# Mutating a minibinder against TrkA

The target is the RCK C-terminal domain of the Trk system potassium uptake protein TrkA from Halomonas elongata.

Target sequence: VNVHSLRRGAAEAIEAIAHGDTQSSKVVGRAIGDIDLPSGTTIGAVVRGKEVLIAHDDVVVESGDHVILFVIDKRRIRDVERLFQV

Starting binder: MTLEELVEMVEEEDKEEAKEMLKVVKKYGKKSKRLKQDFMFVVGALVVLQSEEEEEEEGPSSNKKLLKKIYKKIKKLFKKLAKKLMQ

Structure prediction before any mutation:
């Protein structure tokens, strides 16, 4: 559920799409501050339709959201993929 | 990779600012995990945005534009949070 990424060395900005619902997903229905992110990973924004919501701890992820993350260690990208899988 | 290593990847023109931000995170980061997270995104995005050669061939130009928009906004939020914590 990843899209193409921009990177320099091991660091990478990625976009992950939230799928499912509050029961099936680890991220849908959770506020950004409550998501258990892999080490070295941070969420910067949520793209919802045409809106870009800057990631405050209280922004709640909805199904269909495109979550923009920075990953300091590209080896953690697989962990991000698993986080966003249903 | 450490946060110090990430800052060293920033091009010289912005490296001093990134080092100053890291100092704030080292001093106040235990009080605010959001400060550290905002720092990581800002400096990480800056490094990616300053890279012109290797990574740009994979993404469309709209992804870089989006990343830059987000970078600017989070940098402002980092500065506001840092100012509040320093009071």

All structures here are predictions, and each effect comes from comparing computed interfaces rather than from measurement.

## 1. What does F to V at binder position 41 do?

It is expected to reduce affinity relative to the reference, the best design so far, which remains the starting binder. In helix 3, F41 lies against target T42, G44, I68, L69 and F70. Valine reaches only target G44 and F70, and the binder shifts, suggesting that this sheet surface needs a larger side chain.

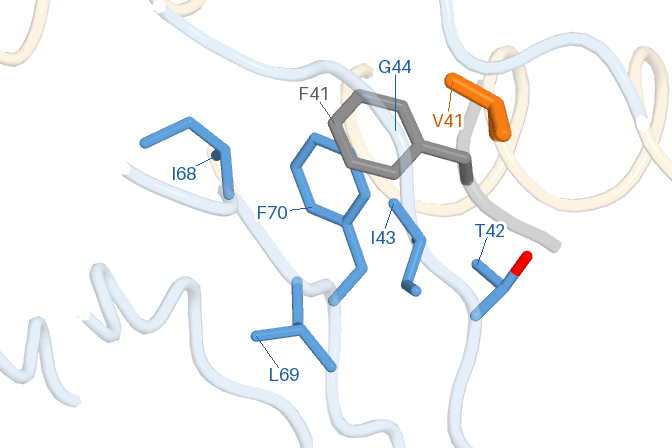
F to V at position 41, with the old side chain gray, the new one orange and target residues, including T42, I68 and F70, blue. Each close-up shows one of several predicted models, with close polar atoms joined by dashes; a bond that most other predictions lack is treated as absent in the text.

## 2. Does S to F at position 61 matter?

Predicted binding is essentially unchanged, so the reference stays. Neither residue makes a lasting target contact from this loop position.

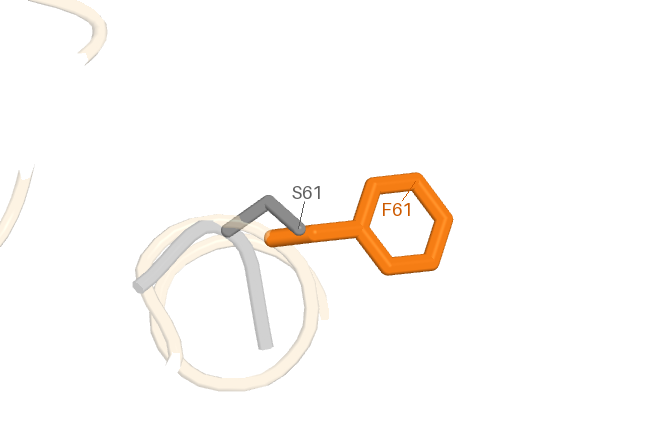
S to F at position 61, with no target residue near enough to draw.

## 3. How does L to Q at position 6 fare?

The result is a large predicted loss. The helix 1 leucine rests on target F70, whereas glutamine only grazes target I72. A polar amide is probably a poor cover for this hydrophobic patch.

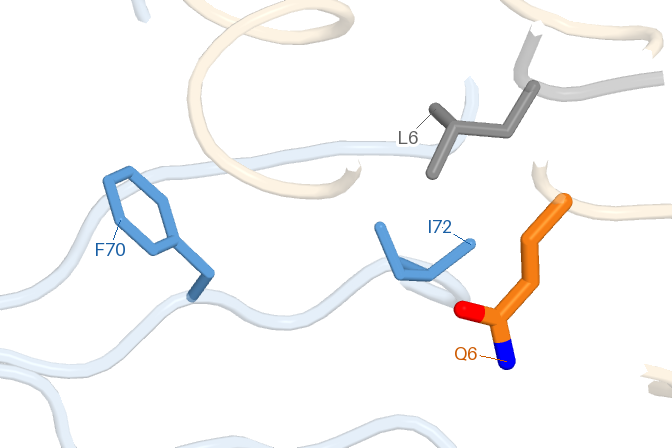
L to Q at position 6, beside target F70 and I72.

## 4. What about L to F at position 3, K to T at 33, Q to L at 37 and M to F at 40?

Together they are predicted to impair binding severely. In helix 3, F40 extends methionine's contact with target G40 to T41, T42, F70 and I72, but L37 loses glutamine's backbone hydrogen bond to target T42. Binder F41 also leaves target I68 and L69, while F3 and T33 have no stable partners. No single mutation can be blamed.

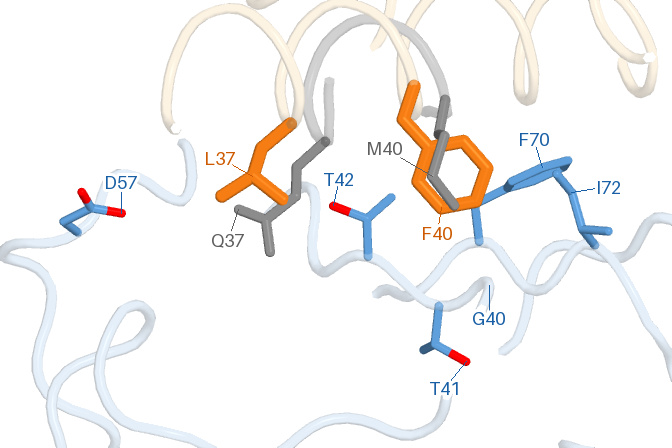
M to F at position 40 and Q to L at 37, near target G40, T42 and F70.

## 5. What follows from G to F at position 44?

The predicted effect is negative. This helix 3 glycine only brushes target F70, while phenylalanine engages target T42, F70 and I72. However, the binder moves and its F41 loses target T42 and I68, so the added ring may displace existing packing.

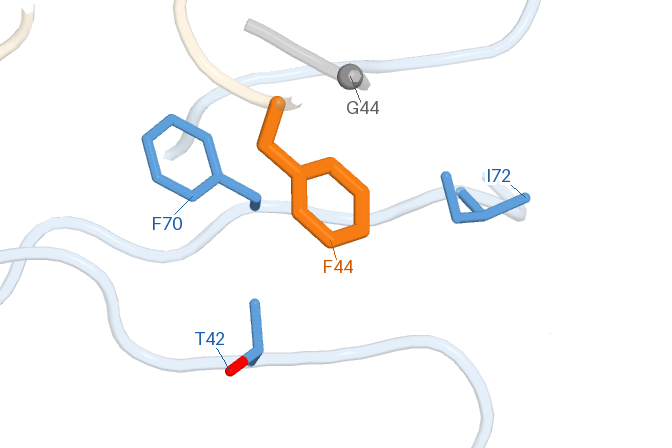
G to F at binder position 44, with target T42, F70 and I72.

## 6. What happens with I to V at position 70?

Affinity is expected to fall. From helix 4, isoleucine touches target G44, A45, V52 and I68. Valine, one carbon smaller, misses V52 and I68, probably leaving this nonpolar patch underfilled.

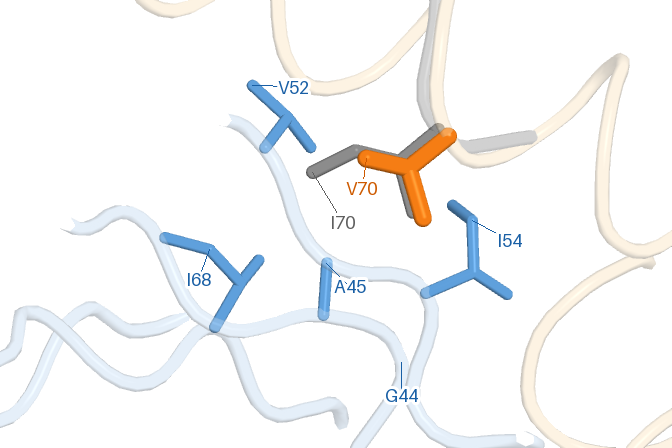
I to V at position 70, facing target G44, A45, V52 and I68.

## 7. Does E to D at position 55 make a difference?

The predicted effect is neutral, and the mutation is not kept. The loop glutamate leans on target L6, while the shorter aspartate has no consistent contact, suggesting that this interaction contributes little.

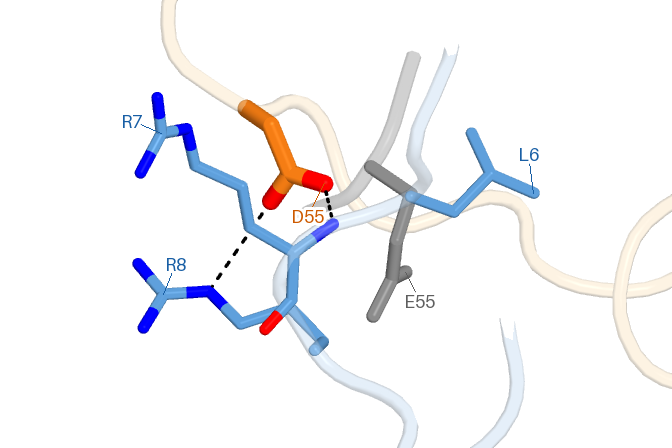
E to D at position 55 near target L6, R7 and R8, with the old binder overlaid on the new pose.

## 8. What does E to K at position 11 do?

Expected affinity stays about level, leaving the reference in place. Neither loop residue steadily touches the target, which may explain why reversing the charge is tolerated.

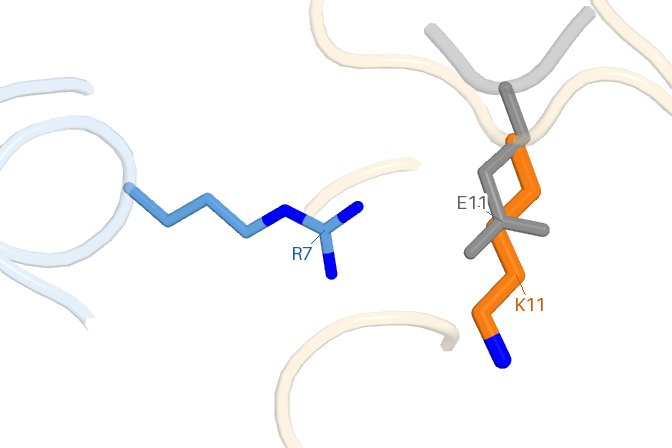
E to K at position 11, with target R7.

## 9. How does Q to R at position 37 compare?

It brings a predicted loss. Arginine forms a salt bridge with target D57, but the backbone hydrogen bond to target T42 disappears, as does binder F41's contact with target L69. The new charge pair apparently does not compensate.

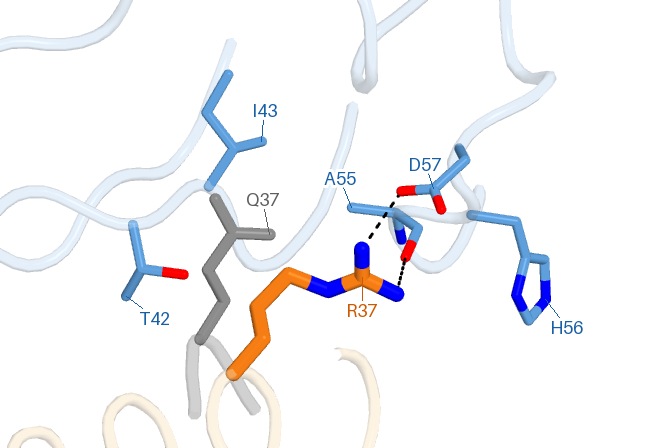
Q to R at position 37, near target T42 and D57.

## 10. What comes of G to N at position 44?

This mutation is predicted to impair binding. Asparagine settles against target F70, while binder L6, F41 and L66 lose target F70, L69 and V47, respectively. With both a polar and an aromatic replacement disfavored, glycine's advantage is probably its small size.

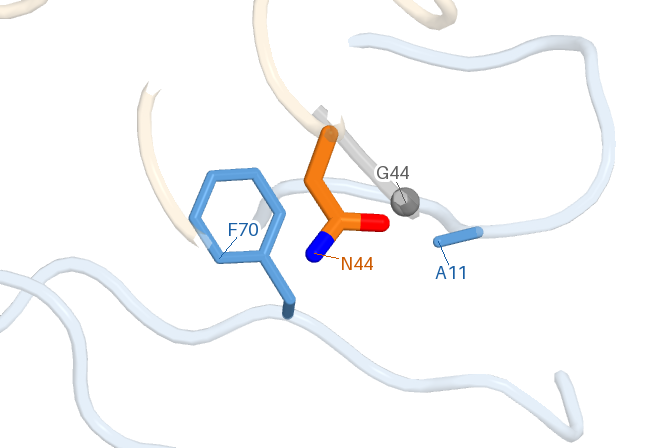
G to N at binder position 44, beside target A11 and F70.

## 11. What about T to L at position 2, M to E at 9, V to W at 48 and I to P at 70?

A large loss is predicted. In the reference, T2 skims target I72, M9 meets target R8, V48 meets target L6, and I70 covers the patch around target A45. The new design cannot be placed reliably, so its contacts offer no explanation. Proline may disrupt helix 4 and tryptophan may crowd the interface, but neither is tested alone.

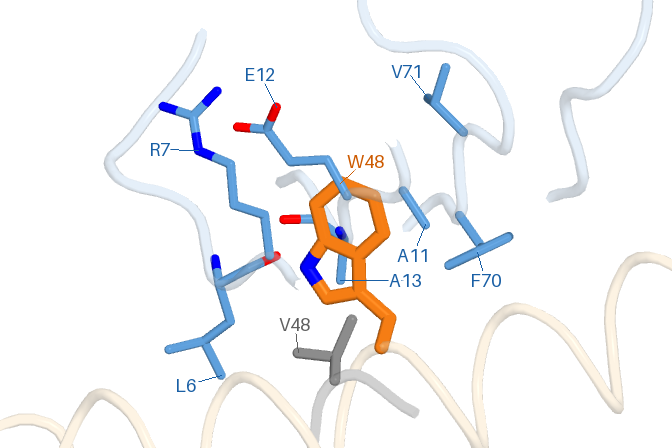
V to W at position 48 near target L6, A13 and F70, with the variant overlaid on the earlier pose.

## 12. How does S to L at position 62 fare?

It is expected to enhance affinity greatly, and this design becomes the reference. The loop serine has no stable partner, whereas leucine nestles among target L6, A13, I14, E15 and I68 and makes a backbone hydrogen bond to E15. Binder P60 also gains target H4 and H66, and binder E55 forms a salt bridge with target R7. Leucine likely acts as a hydrophobic anchor that holds the loop against the sheet.

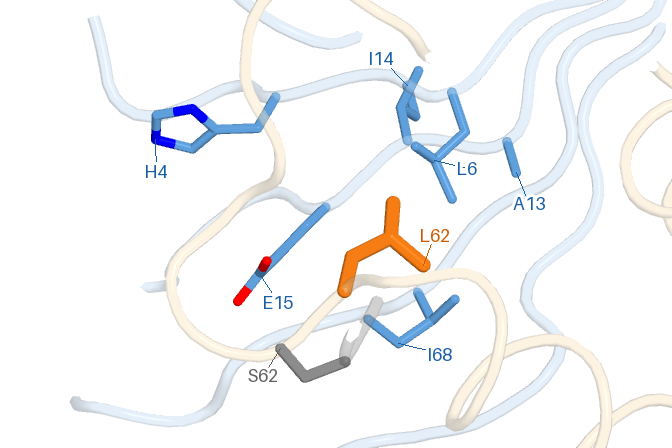
S to L at position 62 among target L6, A13, E15 and I68, with the old binder overlaid on the new pose.

## 13. What happens with V to H at position 48?

The predicted effect is strongly negative. Both helix 3 residues touch target L6, but with histidine, binder L62 loses that same leucine, while S51 and L66 lose target R8 and I68, respectively. The larger, more polar ring seems to unsettle neighboring packing.

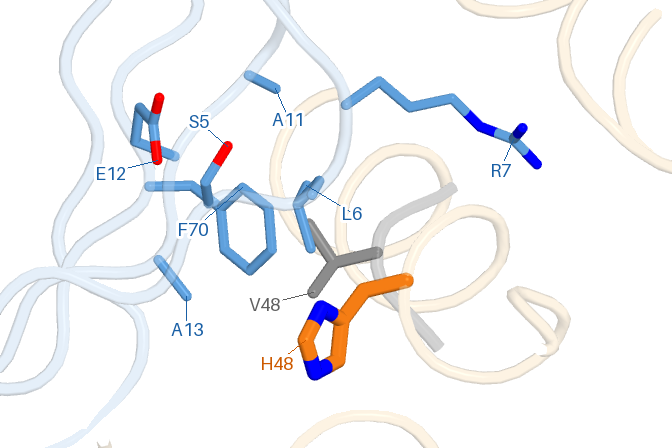
V to H at position 48, near target L6, A13 and F70.

## 14. What follows from M to Q at position 1, V to L at 47, E to R at 57 and L to R at 67?

The combination is expected to reduce affinity sharply. Beforehand, M1, V47 and L67 contact target I72, R8 and A13, respectively, and E57 grazes target H4 and S5. No trustworthy arrangement emerges afterward. Burying arginine's charge near target A13 could be costly, but the cause is unresolved.

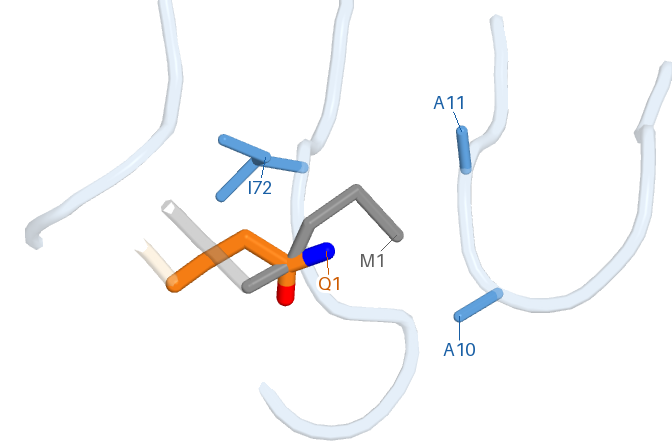
M to Q at position 1 near target A10, A11 and I72, with the variant overlaid on the earlier pose.

## 15. What do R to L at position 34, F to S at 41, L to I at 67 and L to H at 81 do?

They give a predicted loss. Serine hydrogen-bonds to target T42 and retains F70, but gives up the ring's contacts with target G44, I68 and L69. L34 keeps target H56, I67 keeps target A13 and adds F70, and position 81 stays unengaged. Removing the ring is a plausible cause, as in design 1, though it is not isolated here.

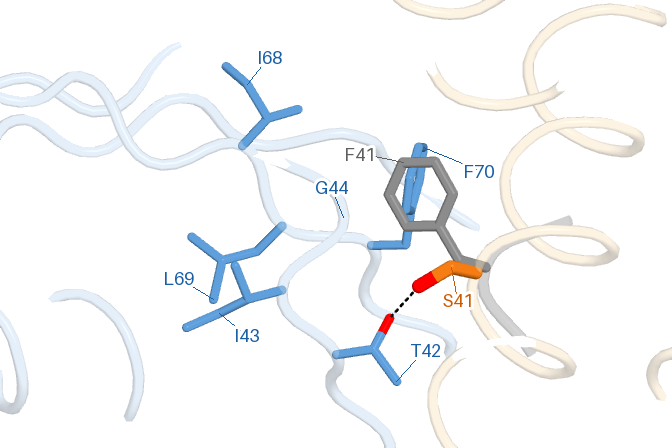
F to S at position 41, facing target T42, G44, I68 and F70.

## 16. What about E to G at position 58, S to F at 61, K to E at 73 and I to K at 74?

They give a predicted gain, and all four join L62 in the new reference. F61 keeps the backbone hydrogen bond to target E15 and the contact with target V47, replacing serine's other hydrogen bonds to target E15 and H66 with packing. In helix 4, K74 retains target G44, adds I54 and hydrogen-bonds to the backbone of target A55. E73 still meets target I54, and position 58 touches the target only lightly.

Binder E55's salt bridge and L77's contact with target H56 are lost. F61, neutral in design 2, may help now that the loop is anchored, but the credit belongs to the set.

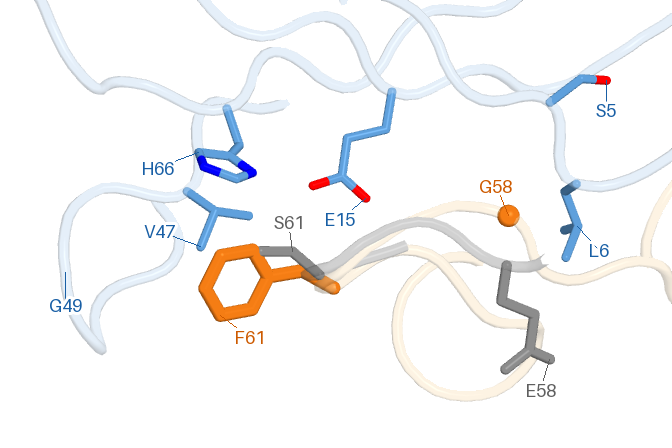
S to F at position 61 and E to G at 58, near target L6, E15, V47 and H66.

## 17. What comes of V to A at position 48, E to Y at 55, G to I at 58 and L to D at 66?

They are predicted to impair binding greatly, and the binder shifts. A48 still touches target L6, Y55 loses it, and I58 packs against target H4 and A13 with a backbone hydrogen bond to H4. In helix 4, D66 abandons leucine's contacts with target V52 and I68. A charge probably suits that nonpolar surface poorly, although the other mutations may contribute.

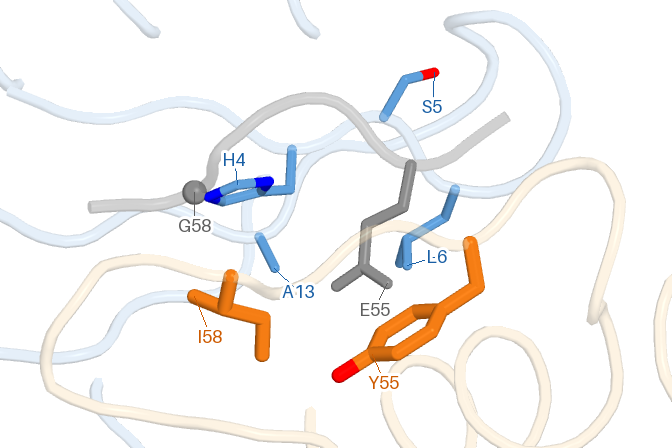
G to I at position 58 and E to Y at 55, with target H4, S5, L6 and A13.

## Which design is best, and what does this target want?

Design 16 is best overall, with a confidently modelled interface and a large predicted gain over the start. It carries G58, F61, L62, E73 and K74.

Final sequence: MTLEELVEMVEEEDKEEAKEMLKVVKKYGKKSKRLKQDFMFVVGALVVLQSEEEEEEGGPFLNKKLLKKIYKEKKKLFKKLAKKLMQ

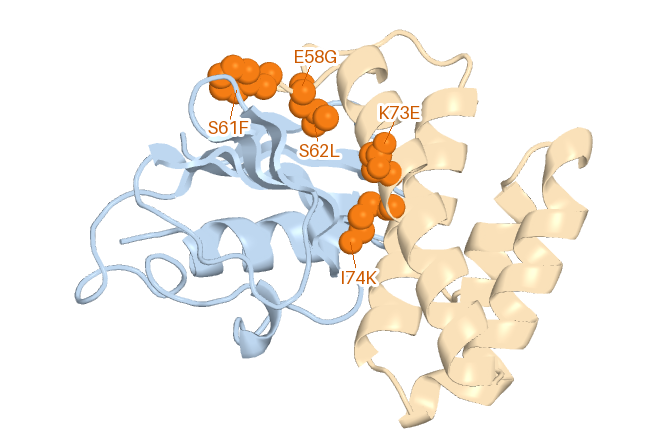
The final complex, with the target pale blue, the binder pale orange and side chains that differ from the start as orange spheres.

The predictions favor hydrophobic coverage of the target's sheet. The clearest gain comes from leucine at binder position 62, near target L6, A13 and I68. Single mutations also support an aromatic ring at 41, leucine at 6 against target F70, compact valine at 48 and isoleucine's reach at 70. Among polar contacts, they favor glutamine at 37 bonded to target T42. G58, F61, E73 and K74 are supported only as a group.

The predictions disfavor shrinking binder residues 41 or 70, adding bulk at 44, and placing polar side chains at 6 or 48. Charges at 66 or 67 and proline at 70 also look risky, though that evidence comes only from combined mutations.